# Changing a nanobody against a BolA family transcriptional regulator

The target is a BolA family transcriptional regulator from unclassified Candidatus Pelagibacter.

Target sequence: MNINELILNIEKKLKKEIPAEKIEIRDKTYLHKGHSSHTEGKHHIFLSIKCEELKKMSRIKYTKKIYKILDFEMKNFIHSIVIKLL

Starting nanobody, numbered sequentially along the chain: QVQLVESGGGSVQPGGSLRLSCVVSGYTDIILLYGWFRQVPGKGLEWVSGISLIIDNTYYADSVKGRFTISQDNAKNTVYLQMNSLKPEDTAMYYCAASEHFSRDFSGMDYWGKGTQVTVSS

Computed backbone of the complex, before any changes:
């Protein structure tokens, strides 16, 4: 799965499951120098979400919730992810 | 900030056991991963073991699998590395590390301890 397809899938899944006001997804794979994998399924994702429901949760709790929603992508295409609540 | 303090290193004979402790202090709610790394004199830093608080799973380098066990006691904010059947090649400075971010290979750890020495010799 290429990065553009991955970003679209993540956005679609999150909007379906979470009442987010804003979702921003960036590919950070480019920023890993020297040893970055160029193979499919090795993406570094920065995810920004504005969502009041999630802000009421601890970081561990909302991160686990997001991981559950994105279980397939986490197992197959996401090498690392940074999650930021706005 | 997060601070990590290792202890439990020492000298043992081959076949012996040690348990390393890593006491974690500060804003620990942000931590998603803990790892143990080691540096053998004359070599680079080597990943040994890790635990993911998000996936609730433990991970081991092939060289230690079956001999080492990582665990966490959340109530004590302490991460452990139980090292059994120790070999001379396990001699190294051992570091505890933690990350606020998920990475499947435990790369890019955010916080590091100062290390504790483990020496395995006859």
């Amino acid at each position: 799965m290429n990065i553009n397809e991955l970003i679209l899938n993540i956005e679609k899944k999150l909007k379906k499951e979470i009442p987010a006001e804003k979702i921003e997804i960036r590919d950070k794979t480019y920023l890993h120098k020297g040893h970055s994998s160029h193979t499919e399924g090795k993406h570094h994702i920065f995810l920004s979400i504005k969502c009041e429901e999630l802000k009421k949760m601890s970081r561990i709790k909302y991160t686990k919730k997001i991981y559950k929603i994105l279980d397939f992508e986490m197992k197959n295409f996401i090498h690392s992810i940074v999650i930021k609540l706005l | 900030q997060v601070q990590l303090v290792e202890s439990g290193g020492g000298s043992v004979q081959p076949g012996g056991s040690l348990r390393l402790s890593c006491v974690v202090s500060g804003y620990t709610d942000i931590i998603l991963l803990y790892g143990w790394f080691r540096q053998v004199p004359g070599k680079g830093l080597e990943w040994v073991s890790g635990i993911s608080l998000i996936i609730d799973n433990t991970y081991y380098a092939d060289s230690v699998k079956g001999r080492f066990t990582i665990s966490q006691d959340n109530a004590k904010n302490t991460v452990y590395l139980q090292m059994n059947s120790l070999k001379p090649e396990d001699t190294a400075m051992y570091y505890c590390a933690a990350s606020e971010h998920f990475s499947r290979d435990f790369s890019g750890m955010d916080y590091w301890g100062k290390g504790t020495q483990v020496t395995v010799s006859s």

All structures and binding outcomes here are computed predictions, and none has been tested by experiment.

## Step 1: I30D

As a result of I30D, predicted affinity increases greatly. The starting nanobody cannot be placed reliably on the target, whereas the variant docks with its new Asp30, in CDR1, packed against target Arg59 in a salt bridge. Replacing a hydrocarbon with a carboxylate probably gives the loop an anchor on this positive charge. The variant becomes the parent, on which further changes are made.

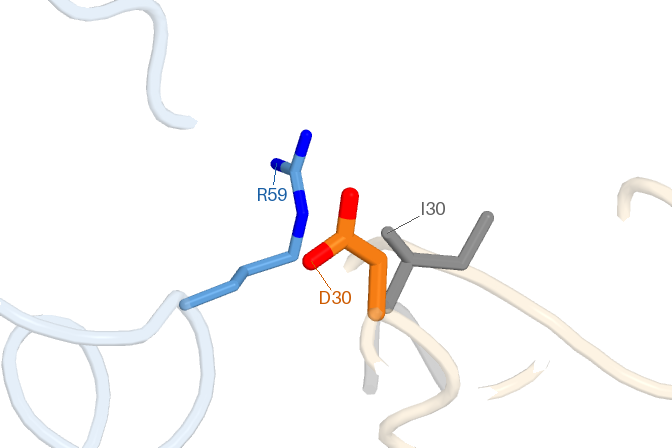
I30D beside target Arg59, with the old side chain in gray, the new one in orange and the target in blue. In every panel, a dashed line is a polar contact in that particular model; the description keeps to bonds found in a majority of the models.

## Step 2: D29E/D30S/S107Y

Checked in silico, D29E/D30S/S107Y looks like a major downgrade, with no dependable binding mode. In the parent, Asp29 only grazes target Ile60, and Ser107 in CDR3 has no lasting contact. Losing the charge of Asp30 is therefore the likeliest cause, although the three changes are not separated. The parent is kept.

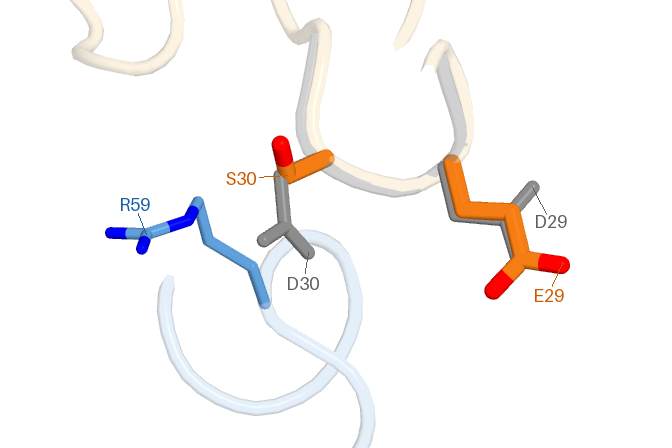
D30S and D29E near target Arg59, with the variant laid onto the parent's pose.

## Step 3: D30E/L53G/I55Y

Judged against the parent, D30E/L53G/I55Y confers greatly diminished predicted binding and is discarded. Glutamate keeps the charge that pairs with target Arg59 but carries it farther out. In CDR2, glycine removes a leucine that brushes target Ile60 and Lys64, while tyrosine enlarges the side chain resting on target Tyr67. Any of these could explain why the variant has no clear placement.

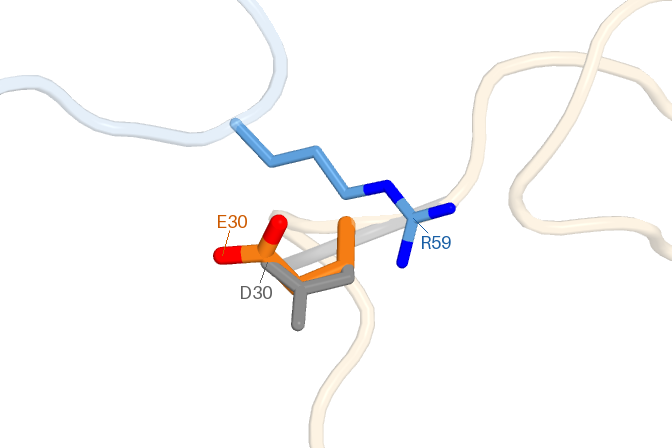
D30E and target Arg59.

## Step 4: F102L

If we introduce F102L, we see much looser modelled binding. The parent's Phe102, in CDR3, lies against target Tyr67, Met74 and Ile81 and shares a backbone hydrogen bond with Ile81. Leucine keeps all of these contacts, but others shift. Binder Ser103 leaves target Ser80, and binder Arg104 loses its hydrogen bond to target Tyr67, although the backbone of binder Glu100 gains one to target Arg59. The flat ring may help position the rest of the loop, and Phe102 stays.

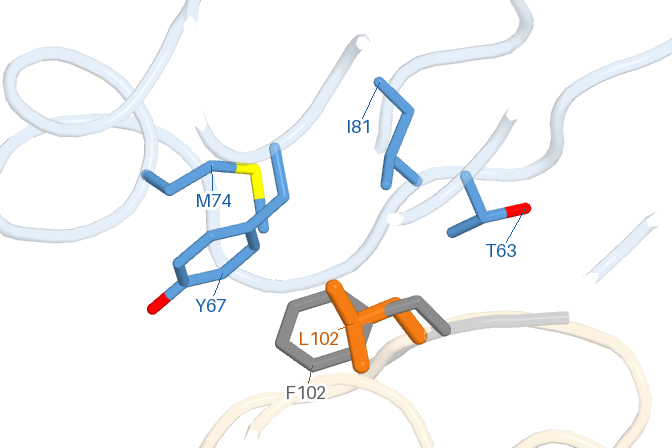
F102L among target Thr63, Tyr67, Met74 and Ile81.

## Step 5: F102H

With F102H, the binder is predicted to hold the target less firmly. Histidine preserves the backbone hydrogen bond and the contact with target Tyr67, but no longer packs against Met74 or Ile81. A smaller, more polar ring seems a poorer match for these hydrophobic target side chains, and the change is dropped.

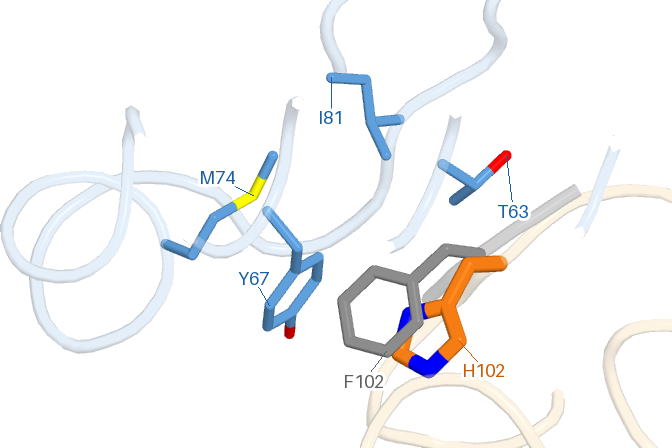
F102H among target Thr63, Tyr67, Met74 and Ile81.

## Step 6: F102D

For predicted binding, F102D is very harmful, and no convincing complex forms. Aspartate removes the ring and would put a charge against target Tyr67, Met74 and Ile81, where shedding its water is probably costly. The parent stands.

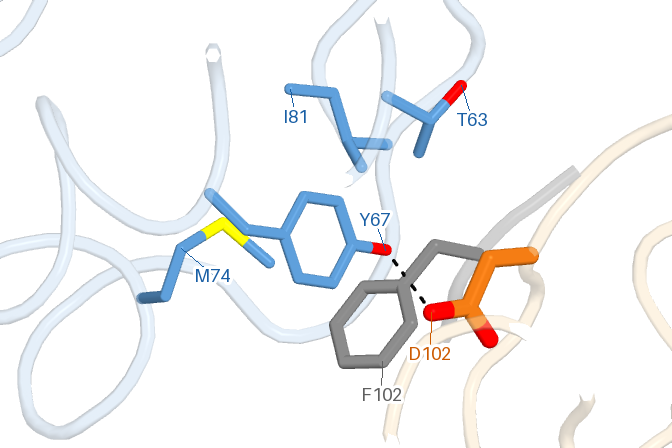
F102D with target Thr63, Tyr67, Met74 and Ile81.

## Step 7: D30G/F102Y/R104I

As a result of D30G/F102Y/R104I, computed affinity falls sharply and the docking becomes uncertain. Glycine gives up the salt bridge to target Arg59, and tyrosine adds a hydroxyl at a largely hydrophobic site. Isoleucine cannot make the side-chain hydrogen bonds that Arg104, in CDR3, offers to target Tyr67 and the Met74 backbone. No single change can be blamed, and none is kept.

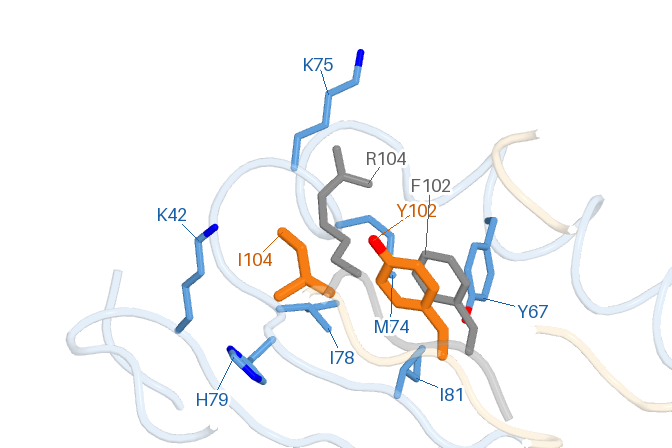
F102Y and R104I with target residues including Tyr67, Met74, His79 and Ile81.

## Step 8: S103Y

In silico, S103Y looks like a severe downgrade and is set aside. The parent's small Ser103 sits against target Ser80, between two CDR3 residues that pair with the target backbone. There may be no room for a tyrosine so close to the target's strand, which would explain the lack of a settled pose.

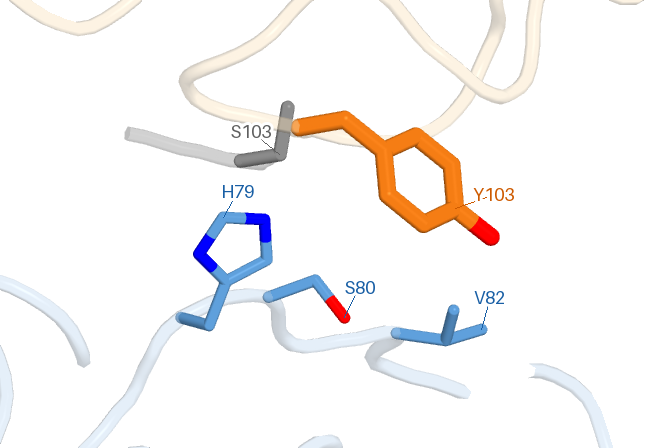
S103Y beside target His79, Ser80 and Val82.

## Step 9: I55W

Compared with the parent, I55W confers much weaker predicted binding. Ile55 in CDR2 leans on target Tyr67. Tryptophan could in principle stack on that ring, yet the variant has no reliable placement, suggesting that the indole is too bulky here. Isoleucine is retained.

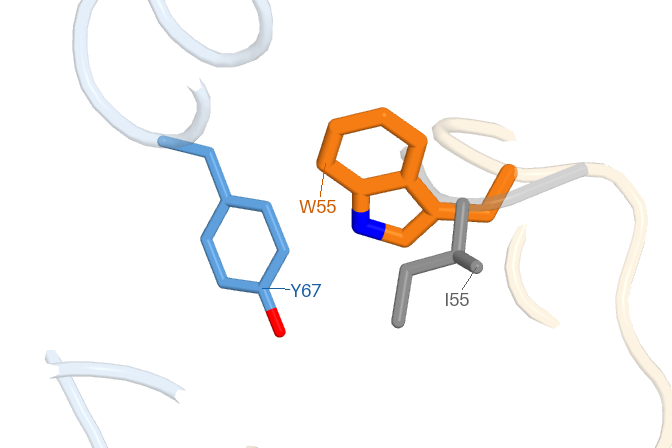
I55W and target Tyr67.

## Step 10: D30Q

If we introduce D30Q, modelled binding becomes far looser, with no well-defined complex. Glutamine can form hydrogen bonds, but it is longer than aspartate and cannot make a salt bridge with target Arg59. This single change suggests that charge, short reach or both matter at binder position 30. The parent is unchanged.

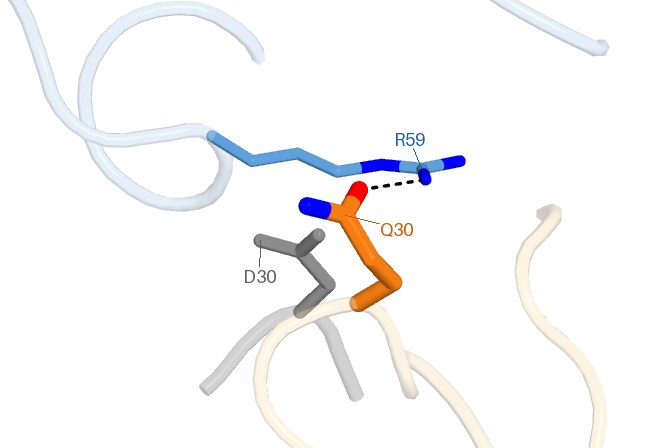
D30Q and target Arg59.

## Step 11: D30S/T58I/R104Y

With D30S/T58I/R104Y, the binder is expected to hold the target far less firmly, and its position is unresolved. Thr58 in CDR2 has no stable contact in the parent. Suspicion falls instead on the loss of the binder's Asp30 salt bridge and its Arg104 hydrogen bonds to target Tyr67 and Met74. All three changes are dropped.

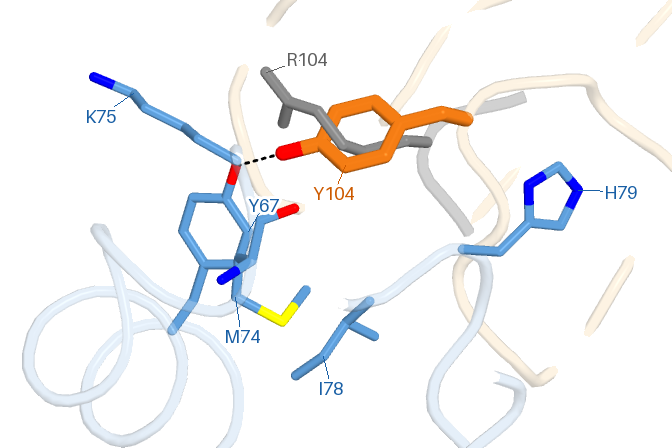
R104Y with target Tyr67, Met74, Lys75, Ile78 and His79.

## Step 12: I31F

For predicted binding, I31F is beneficial. Both side chains at this CDR1 position merely skim target Ile60, so direct contact does not explain the gain. The neighbours rearrange, however. Binder Asp29 takes over the salt bridge to target Arg59, while binder Asp30 now hydrogen-bonds to that arginine through its own backbone and shifts its packing to target Ile60. The phenylalanine may act by reshaping the loop. This variant becomes the parent.

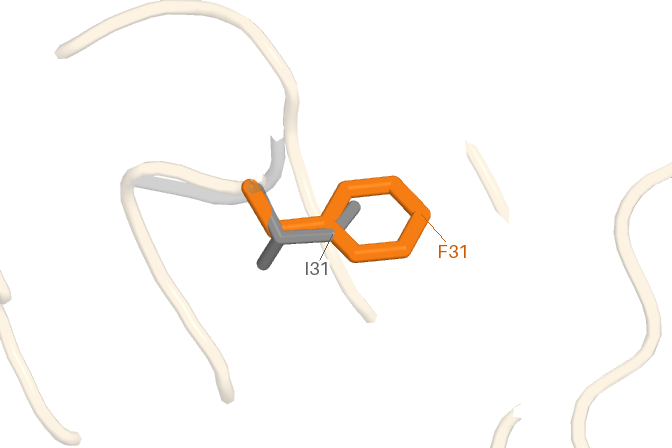
I31F, with no target residue near enough to be drawn.

## Step 13: R104Y

As a result of R104Y, predicted affinity decreases greatly. In the current parent, Arg104 hydrogen-bonds to the backbones of target Met74 and Ile78 and lies along Lys75, despite the nearby positive charge of target Lys42. Tyrosine keeps the backbone pairing with target His79, packs against Tyr67 and Met74, and hydrogen-bonds to Tyr67. These new contacts apparently cannot replace arginine's ability to donate hydrogen bonds to several backbone carbonyls at once. Arg104 stays.

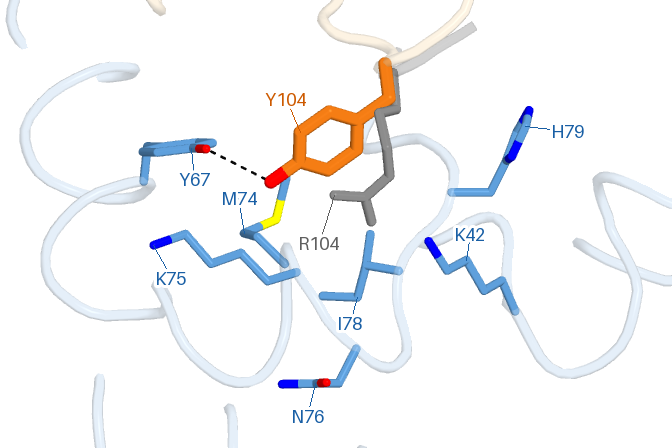
R104Y with target residues including Lys42, Tyr67, Met74, Lys75, Ile78 and His79.

## Step 14: L32I

Checked computationally, L32I looks like a large downgrade. Leu32 in CDR1 nestles against Arg59, Ile60 and Thr63 on a target helix, whereas the isoleucine variant finds no dependable pose. The two side chains are equal in size and both hydrophobic, so branching nearer the backbone probably spoils the fit or the loop's shape. Leucine is kept.

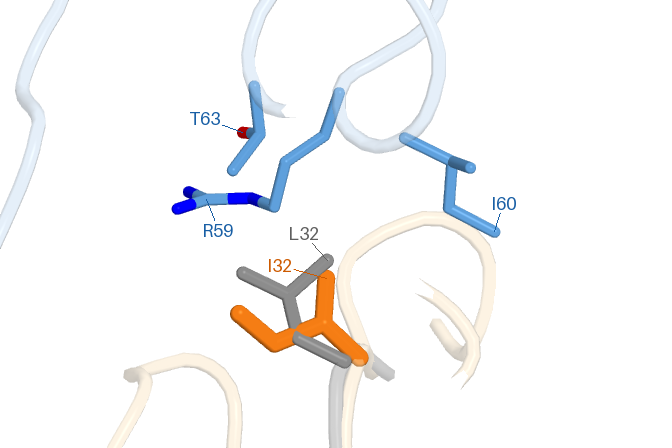
L32I against target Arg59, Ile60 and Thr63.

## Step 15: Y27I/E100D/S107N

Judged against the parent, Y27I/E100D/S107N confers improved predicted binding. In CDR1, Ile27 gives up the tyrosine's hydrogen bond to target Arg59. In CDR3, the shorter Asp100 still touches that arginine but loses the glutamate's salt bridge, and Asn107 brushes target Ser36 where serine brushed His79.

Elsewhere, binder Asp29 trades its salt bridge with target Arg59 for a hydrogen bond to that residue's backbone, and binder Arg104 gains packing against target His79. The loops may sit better overall, but the contacts do not clearly explain the gain, and no one change can take the credit. All three pass into the new parent.

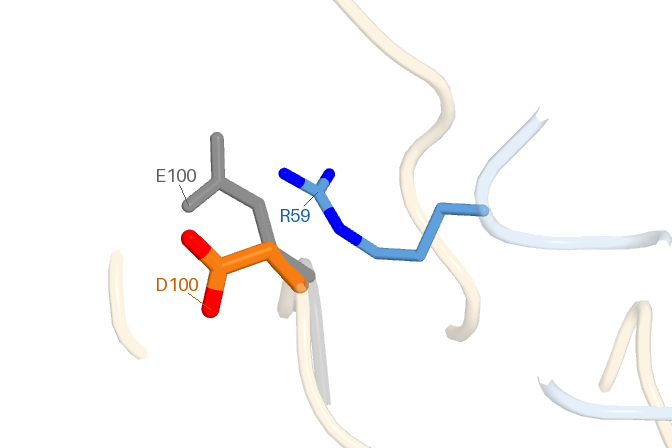
E100D and target Arg59.

## Step 16: D56G/F102W/R104A

If we introduce D56G/F102W/R104A, we see far looser predicted binding and no trustworthy docking. Glycine removes the salt bridge between Asp56 in CDR2 and target Lys64. Tryptophan may crowd the site that binder Phe102 fills, and alanine removes the side-chain hydrogen bonds of binder Arg104. Their separate costs are unknown, and the parent is retained.

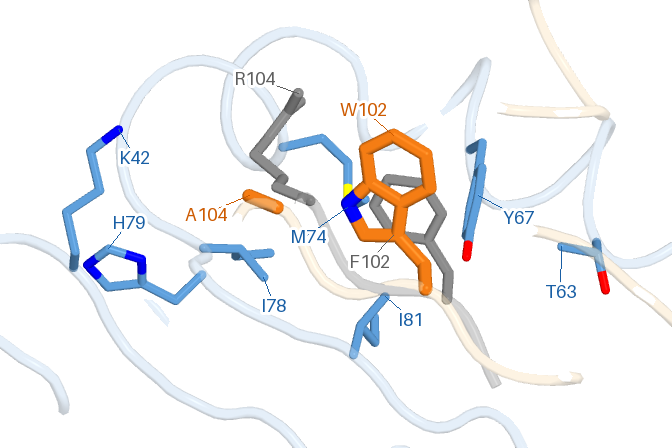
F102W and R104A with target residues including Tyr67, Met74, Ile78, His79 and Ile81.

## Step 17: D30W

With D30W, the binder is predicted to grip the target much less firmly. The parent's Asp30 hydrogen-bonds to target Ser58 and the backbone of Ile60, at the start of a helix where exposed amide groups suit a small carboxylate. Tryptophan cannot accept such bonds and is probably too large. The variant has no clear binding mode and is discarded.

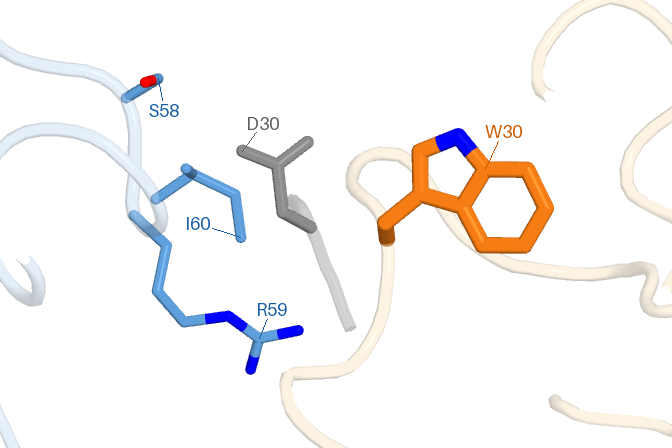
D30W beside target Ser58, Arg59 and Ile60.

## The resulting design

The best design is the variant from step 15. It carries Y27I/I30D/I31F/E100D/S107N, has a confidently modelled interface, and is predicted to bind far better than the starting nanobody.

Final sequence: QVQLVESGGGSVQPGGSLRLSCVVSGITDDFLLYGWFRQVPGKGLEWVSGISLIIDNTYYADSVKGRFTISQDNAKNTVYLQMNSLKPEDTAMYYCAASDHFSRDFNGMDYWGKGTQVTVSS

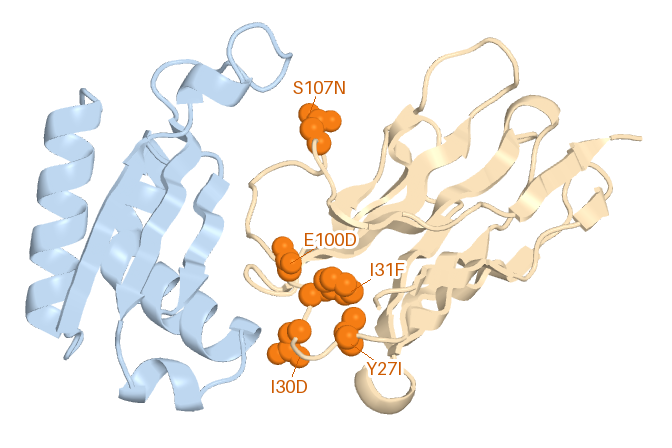
The whole final complex, with the target in pale blue, the binder in pale orange and side chains that differ from the start as orange spheres.

## What this target wants from a binder

Around target Ser58, Arg59 and Ile60, the predictions favor a short acidic side chain at binder position 30, leucine at 32, and phenylalanine over isoleucine at 31. Salt bridges to Arg59 need not be maximized, since the best design holds it through hydrogen bonds and packing. Along the same target helix, that design uses aliphatic side chains at binder positions 53 to 55, with Asp56 facing target Lys64.

In CDR3, the predictions favor phenylalanine at 102 against target Tyr67, Met74 and Ile81, a small serine at 103, and arginine at 104 to reach the target backbone. This stretch also pairs its own backbone with target His79 and Ile81, flanked by binder His101 on target Val82 and binder Asp105 on target His79.

The predictions argue against neutral residues at binder position 30, bulky aromatics at 55 and 103, and tyrosine at 104. Even conservative changes such as L32I and F102L are predicted to be costly, so shape appears to matter as much as hydrophobicity.